# A nanobody against an inosine monophosphate dehydrogenase-related protein

Picture a stretch of loops beside a short helix, with leucines scattered among polar side chains. This is the surface our nanobody covers on its target, an inosine monophosphate dehydrogenase-related protein from Oceanospirillaceae.

Here is the target: MLKVKDIIRRRITALTPEMGLKEAVDKITEAGVLGLPVVDEHGELQGFVSEQDCLTRLLTESYHCDSHITVADIMRKNPLHLSEDLTVFSAAQLMGSGKPKVFPITREGKFVGILTRGHVVQALAESLEACKAF

And the starting nanobody: EVQLLESGGGLVQPGGSLRLSCAASGRISDLDLMAWFRQAPGKERELVSEILRSGFTAYADSVKGRFTISRDNSKNTLYLQMNSLKPEDTAVYYCNALRFSGGSTTYYWGQGTLVTVSS

Backbone model:
Amino acid sequence: MLKVKDIIRRRITALTPEMGLKEAVDKITEAGVLGLPVVDEHGELQGFVSEQDCLTRLLTESYHCDSHITVADIMRKNPLHLSEDLTVFSAAQLMGSGKPKVFPITREGKFVGILTRGHVVQALAESLEACKAF
Amino acid sequence: EVQLLESGGGLVQPGGSLRLSCAASGRISDLDLMAWFRQAPGKERELVSEILRSGFTAYADSVKGRFTISRDNSKNTLYLQMNSLKPEDTAVYYCNALRFSGGSTTYYWGQGTLVTVSS
């Protein structure tokens, strides 16, 4: 049985709650993803910041220079996330239409990686291929 | 918020059967997923079976064909029917639930019930 922990991307830069808005924007842009998880010094998932969250805040603040806006001020607290112990089949159904394209993955509250629809689609396609090949 | 309470564990001989129950303090029809996990002494906790709100079920390979997960929404109770039990099934069994609400994920855990399979 294929589990989420077998297919997640573990190498991902997380944001911290204390990080400034500008640095967070730079990291999200550099990572080439639509948003990044926010993780505290103990490795626990605290939130999520999307590009849209950043854009919304920048537009409403008439930003000229680095203010005291931090990731904690804008992050989505208690974000949608999944356990690494779920089956890929269950995760695929939970990630249905209208859900985020990137899910933080946890093990007992600790952030361990991200799961995208691309990861799930690839894993299910490989399972179909194995069923056909013999 | 939902509280989960397991029952039905005990001592059983190899080849025997047990039925675990997990009573929820809230409506289980509002939960996106419920599951059974187990943890044997000295081992990592592992998924045994899961059931989605849609009724889709999945099983660990080690229990497939022997265990059946089910739920009764009217009684707010999750079940695990365990047949053809083996010594390797000895563990503390935990009830687990996941709920998406308001853009958030909440997990709920029970305290566990001990299942011992021994001659």

Numbering runs sequentially along each chain, with no antibody scheme. Every structure and outcome you will see is computed, not measured. Each candidate is built on the working design, our best so far, and compared with it.

## CDR2 and the helix

We begin with S54M/F56N. In the binder's CDR2, S54 grazes target Q93, while F56 rests against target F89 and Q93. The predicted verdict on binding: steady, so the working design stays. M54 finds no lasting contact, and N56 gives up F89 but hydrogen-bonds to Q93, perhaps an even trade.

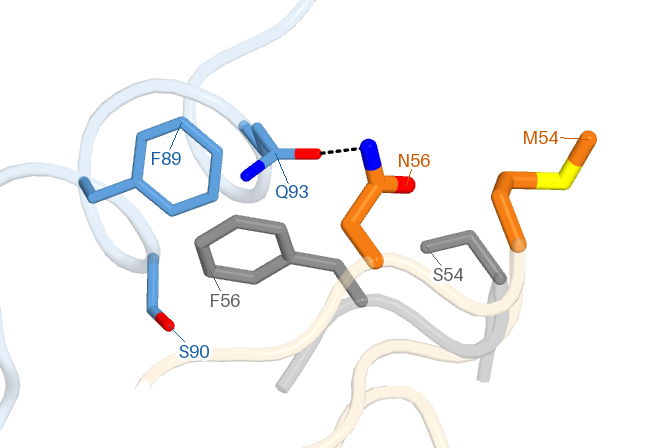
F56N and S54M near target F89, S90 and Q93, with old side chains gray, new ones orange and target residues blue. Only one of the repeated predictions is pictured each time, with dashes for its possible hydrogen bonds; only those that persist from model to model count as bonds in the text.

## CDR3 along the target's loop

Next comes Y59T/Y107N. Binder Y59 brushes target M1, and Y107, in CDR3, lies against target S83 and hydrogen-bonds to its backbone. Here, predicted binding suffers badly. The candidate has no reliable placement, so we cannot read its contacts, but either lost ring could matter.

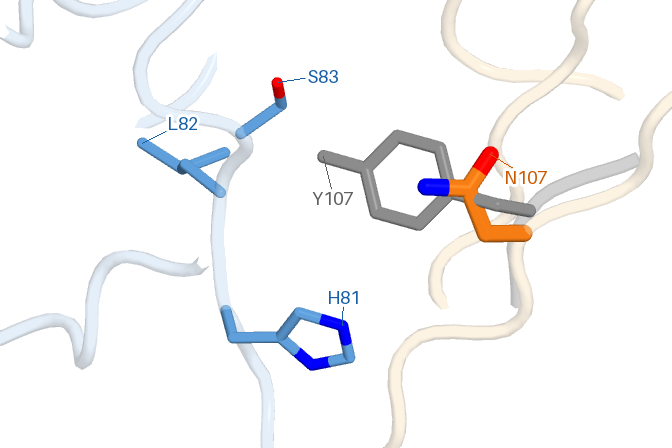
Y107N beside target H81, L82 and S83.

L98I/Y107R replaces that same tyrosine at target S83, along with binder L98, which skims target L82. Against the target, this variant is predicted to perform far worse than the working design. Its position is uncertain; flexible, charged arginine may be a poor substitute for a flat ring.

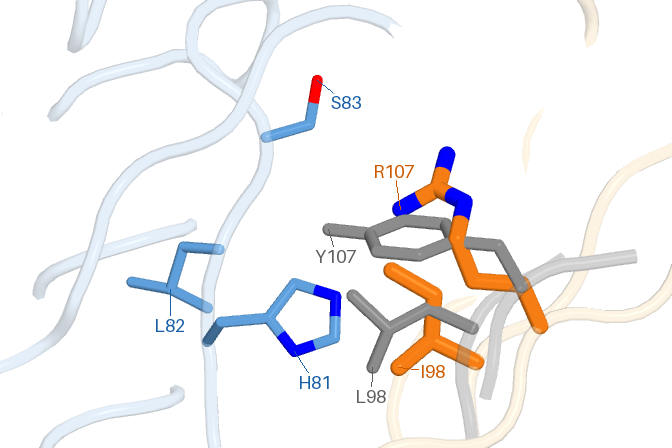
Y107R and L98I near target H81, L82 and S83.

Now take G103N/Y107L. Binder G103 makes a backbone-to-backbone hydrogen bond with target L80, and Y107 again starts at S83. The computed verdict: worsened, with no trustworthy arrangement of the chains. Leucine keeps position 107 hydrophobic, so either that is insufficient or the glycine is missed.

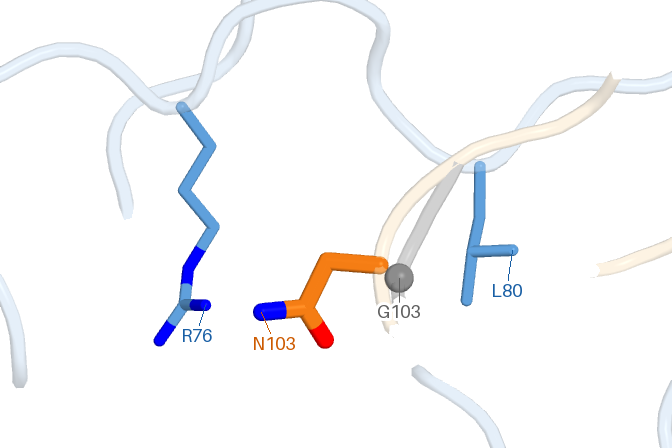
G103N with target R76 and L80.

L33G/S104K changes binder L33, a CDR1 residue touching target L86, and S104, which sits against target N78 and hydrogen-bonds to its backbone. On this pair, modelled binding falls sharply, and the complex is unresolved. Glycine removes a hydrophobic side chain and lysine replaces a compact polar one; either could be costly.

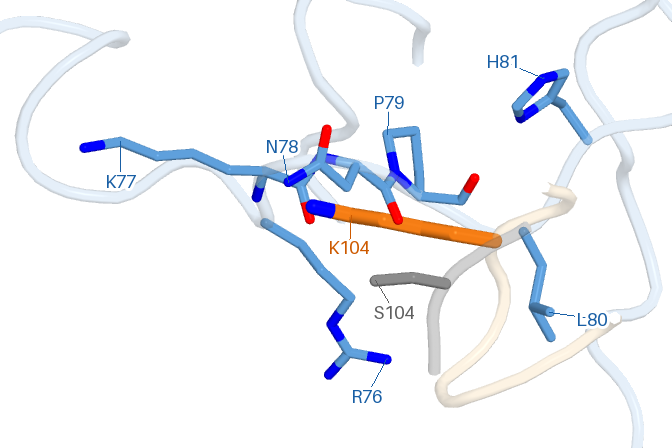
S104K, laid onto the earlier design's pose, beside target residues R76 through H81.

G103D/Y107E puts acids at the binder positions facing target L80 and S83. The variant is expected to perform worse than the working design. Without a dependable structure we can only infer why: charges are expensive to bury without a partner.

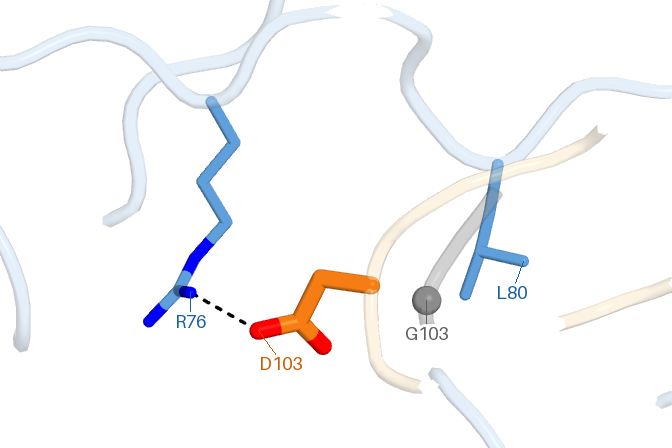
G103D with target R76 and L80.

Consider F56M/Y107F. Binder F56 touches target F89 and Q93, and Y107 offers its hydrogen bond at target S83. The predicted verdict: improved, and this becomes the working design. M56 stays against Q93, while F107 loses the hydrogen bond but lies along target H81, L82 and S83. The ring plausibly matters more than its hydroxyl, though M56 may share the credit.

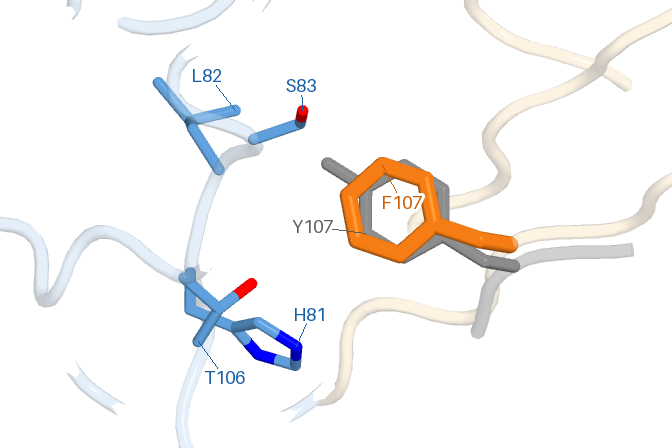
Y107F among target H81, L82, S83 and T106.

## The leucine patch and its edges

F100W/F107N alters that ring along target H81 to S83, and binder F100, which nestles among target L80, L82, L94 and K99. With these edits, predicted binding drops steeply, and no convincing complex forms. Tryptophan may be too bulky, but asparagine at 107 has already appeared in one large loss.

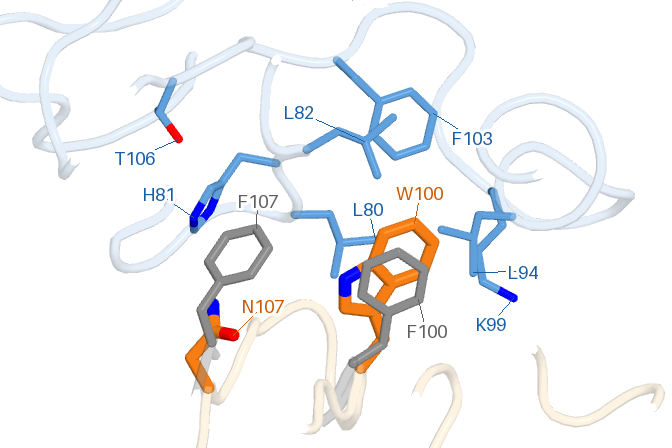
F100W and F107N near target L80, H81, L82, L94, K99 and F103.

L33Y/F100M enlarges the binder residue at target L86 and swaps the ring in that leucine patch for a flexible chain. This variant is predicted to outperform the working design, and takes its place. Y33 keeps L86 and adds target S90. M100 retains L80, L94 and K99, releases L82 and reaches target F103. Greater reach and a more adaptable fit could both contribute.

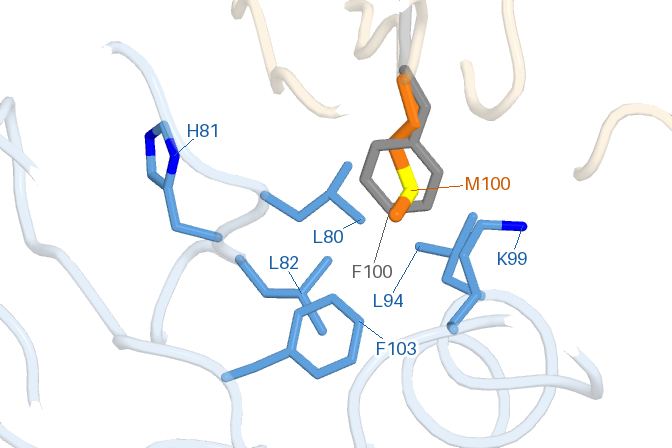
F100M among target L80, H81, L82, L94, K99 and F103.

G103Q/F107Q puts glutamine at the binder's backbone link to target L80 and in place of the ring along H81 to S83. The modelled verdict: much worsened, with no credible binding position. Once more, the lost ring and lost glycine cannot be separated.

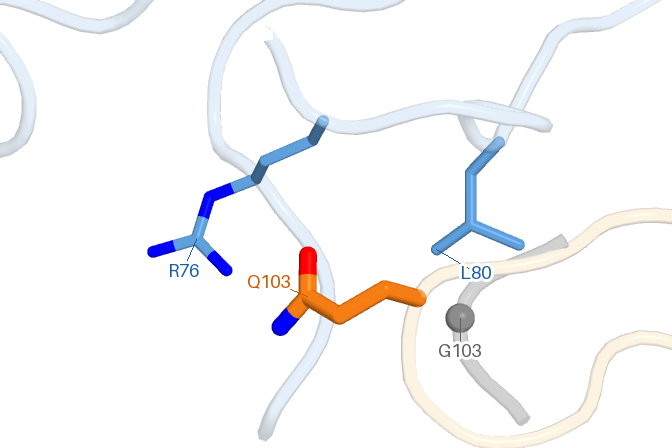
G103Q with target R76 and L80.

In L52Y/G103L, the glycine facing target L80 changes along with binder L52, which in the starting design leans on the target's helix at S90, Q93 and L94. Expected binding suffers heavily, and the placement is unreliable. Tyrosine may crowd the helix, or leucine may disturb a loop shape that glycine permits.

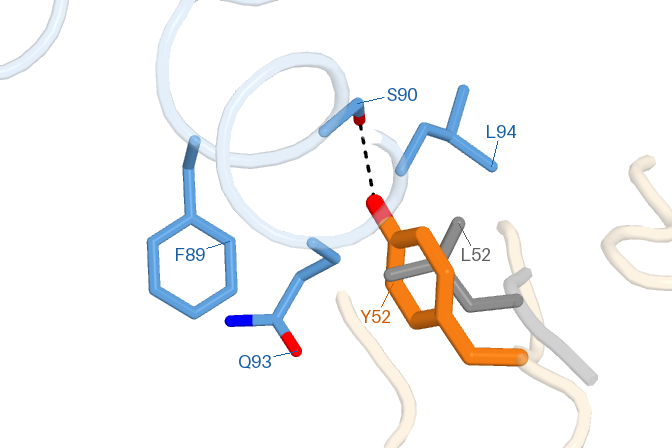
L52Y against target F89, S90, Q93 and L94.

A58V/L98M edits binder A58, which only just reaches target M1, and L98, now touching target L94. The variant is computed to perform better than the working design, so we carry both edits forward. V58 meets target M1, T87 and F89, and M98 spans L82 and L94. Elsewhere, binder E50 gains a hydrogen bond to the target's T87 backbone, while F107 loses H81. Both new side chains may fill spare room.

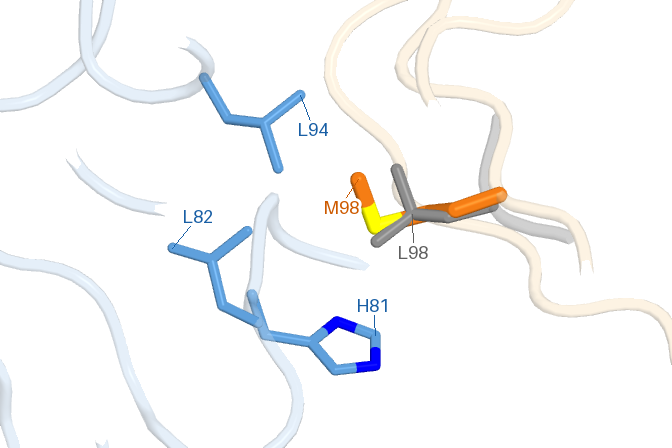
L98M near target H81, L82 and L94.

## Around the target's N-terminus and H81

V58M/Y59L changes the valine against target M1, T87 and F89, and the neighboring tyrosine that brushes M1. The predicted verdict: steady, and the working design stands. M58 keeps M1 and F89 but loses T87, while L59 remains marginal. Extra length at 58 seems to buy nothing.

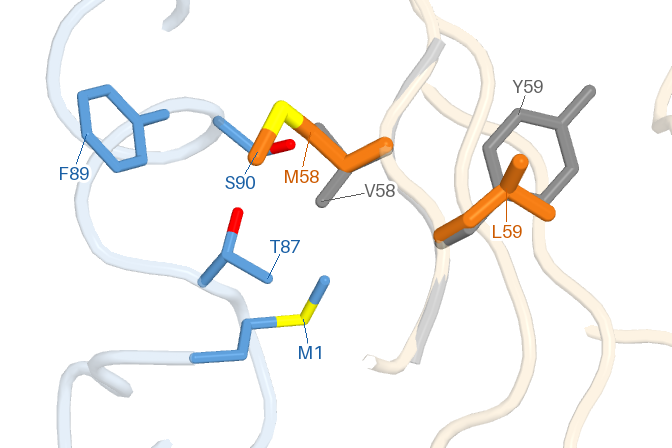
V58M and Y59L near target M1, T87, F89 and S90.

V58T/T105M edits that valine at target M1, T87 and F89 again, plus binder T105, which touches target H81 and hydrogen-bonds to its backbone. Here, modelled binding suffers greatly, leaving no well-defined complex. Methionine lacks threonine's hydroxyl, while T58 brings one into a largely hydrophobic spot; either may be responsible.

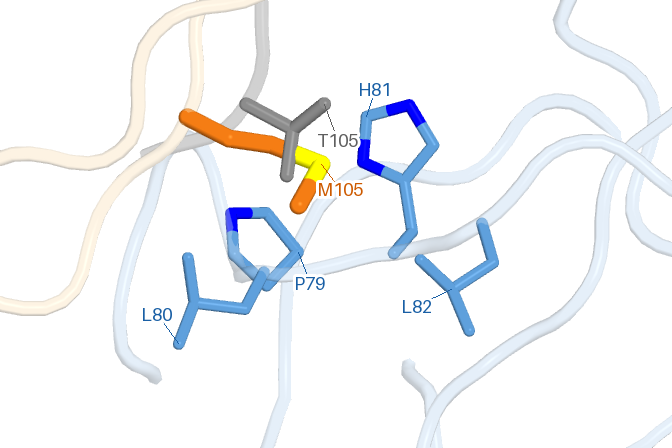
T105M beside target P79, L80, H81 and L82.

G103A/S104K changes the binder residues hydrogen-bonded to the backbone of target L80 and N78. This variant is predicted to perform worse than the working design. A103 preserves the L80 bond, but K104 loses the N78 bond and only grazes N78 and L80. That points toward the serine, without clearing the alanine.

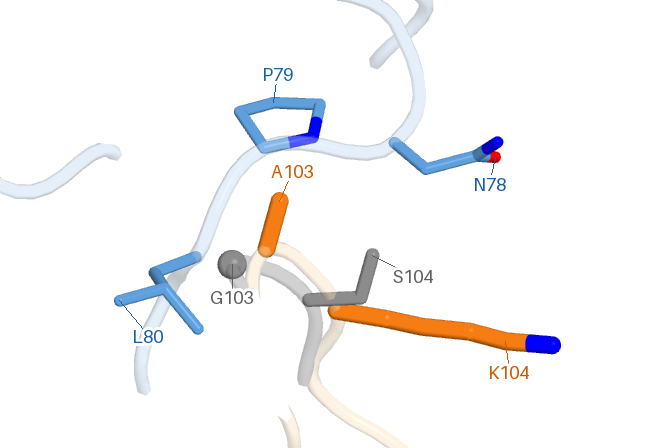
G103A and S104K beside target N78, P79 and L80.

## The whole interface

The best design carries L33Y/F56M/A58V/L98M/F100M/Y107F. Its predicted binding is far better than the start's, although the modelled interface is only moderately confident.

Its sequence is: EVQLLESGGGLVQPGGSLRLSCAASGRISDLDYMAWFRQAPGKERELVSEILRSGMTVYADSVKGRFTISRDNSKNTLYLQMNSLKPEDTAVYYCNAMRMSGGSTTFYWGQGTLVTVSS

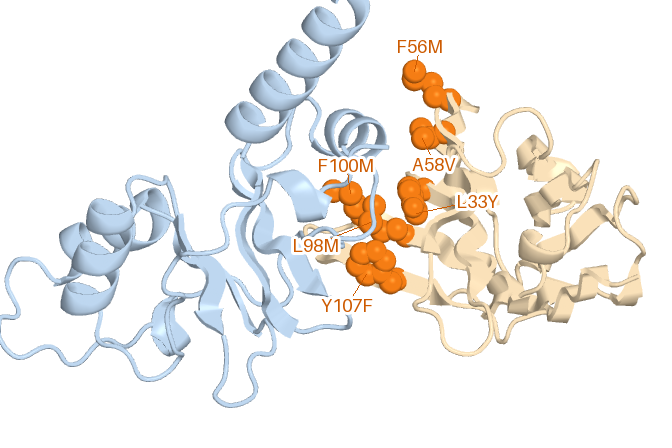
The final complex, with the target pale blue, the binder pale orange and side chains that differ from the start as orange spheres.

So what does this target want? Since edits come in pairs, each preference is an inference. The predictions favor flexible hydrophobic side chains, binder M98 and M100, over target L80, L82, L94 and F103, with an aromatic ring at binder 107 beside target L82 and S83. They favor binder Y33 over target L86 and S90, L52 and M56 against the helix, and valine or methionine at 58 near target M1 and F89.

They also favor keeping binder G103, S104 and T105, which hydrogen-bond to the backbone of target L80, N78 and H81. Binder E50, bonded to target T87 and S90, and the framework salt bridge from R45 to target D85 add polar support, though neither is tested by an edit.

Avoid nonaromatic residues at binder 107 and substitutions from 103 through 105, and be wary of tryptophan at 100, tyrosine at 52, threonine at 58 and glycine at 33. Every candidate carrying one of these is predicted to bind less well.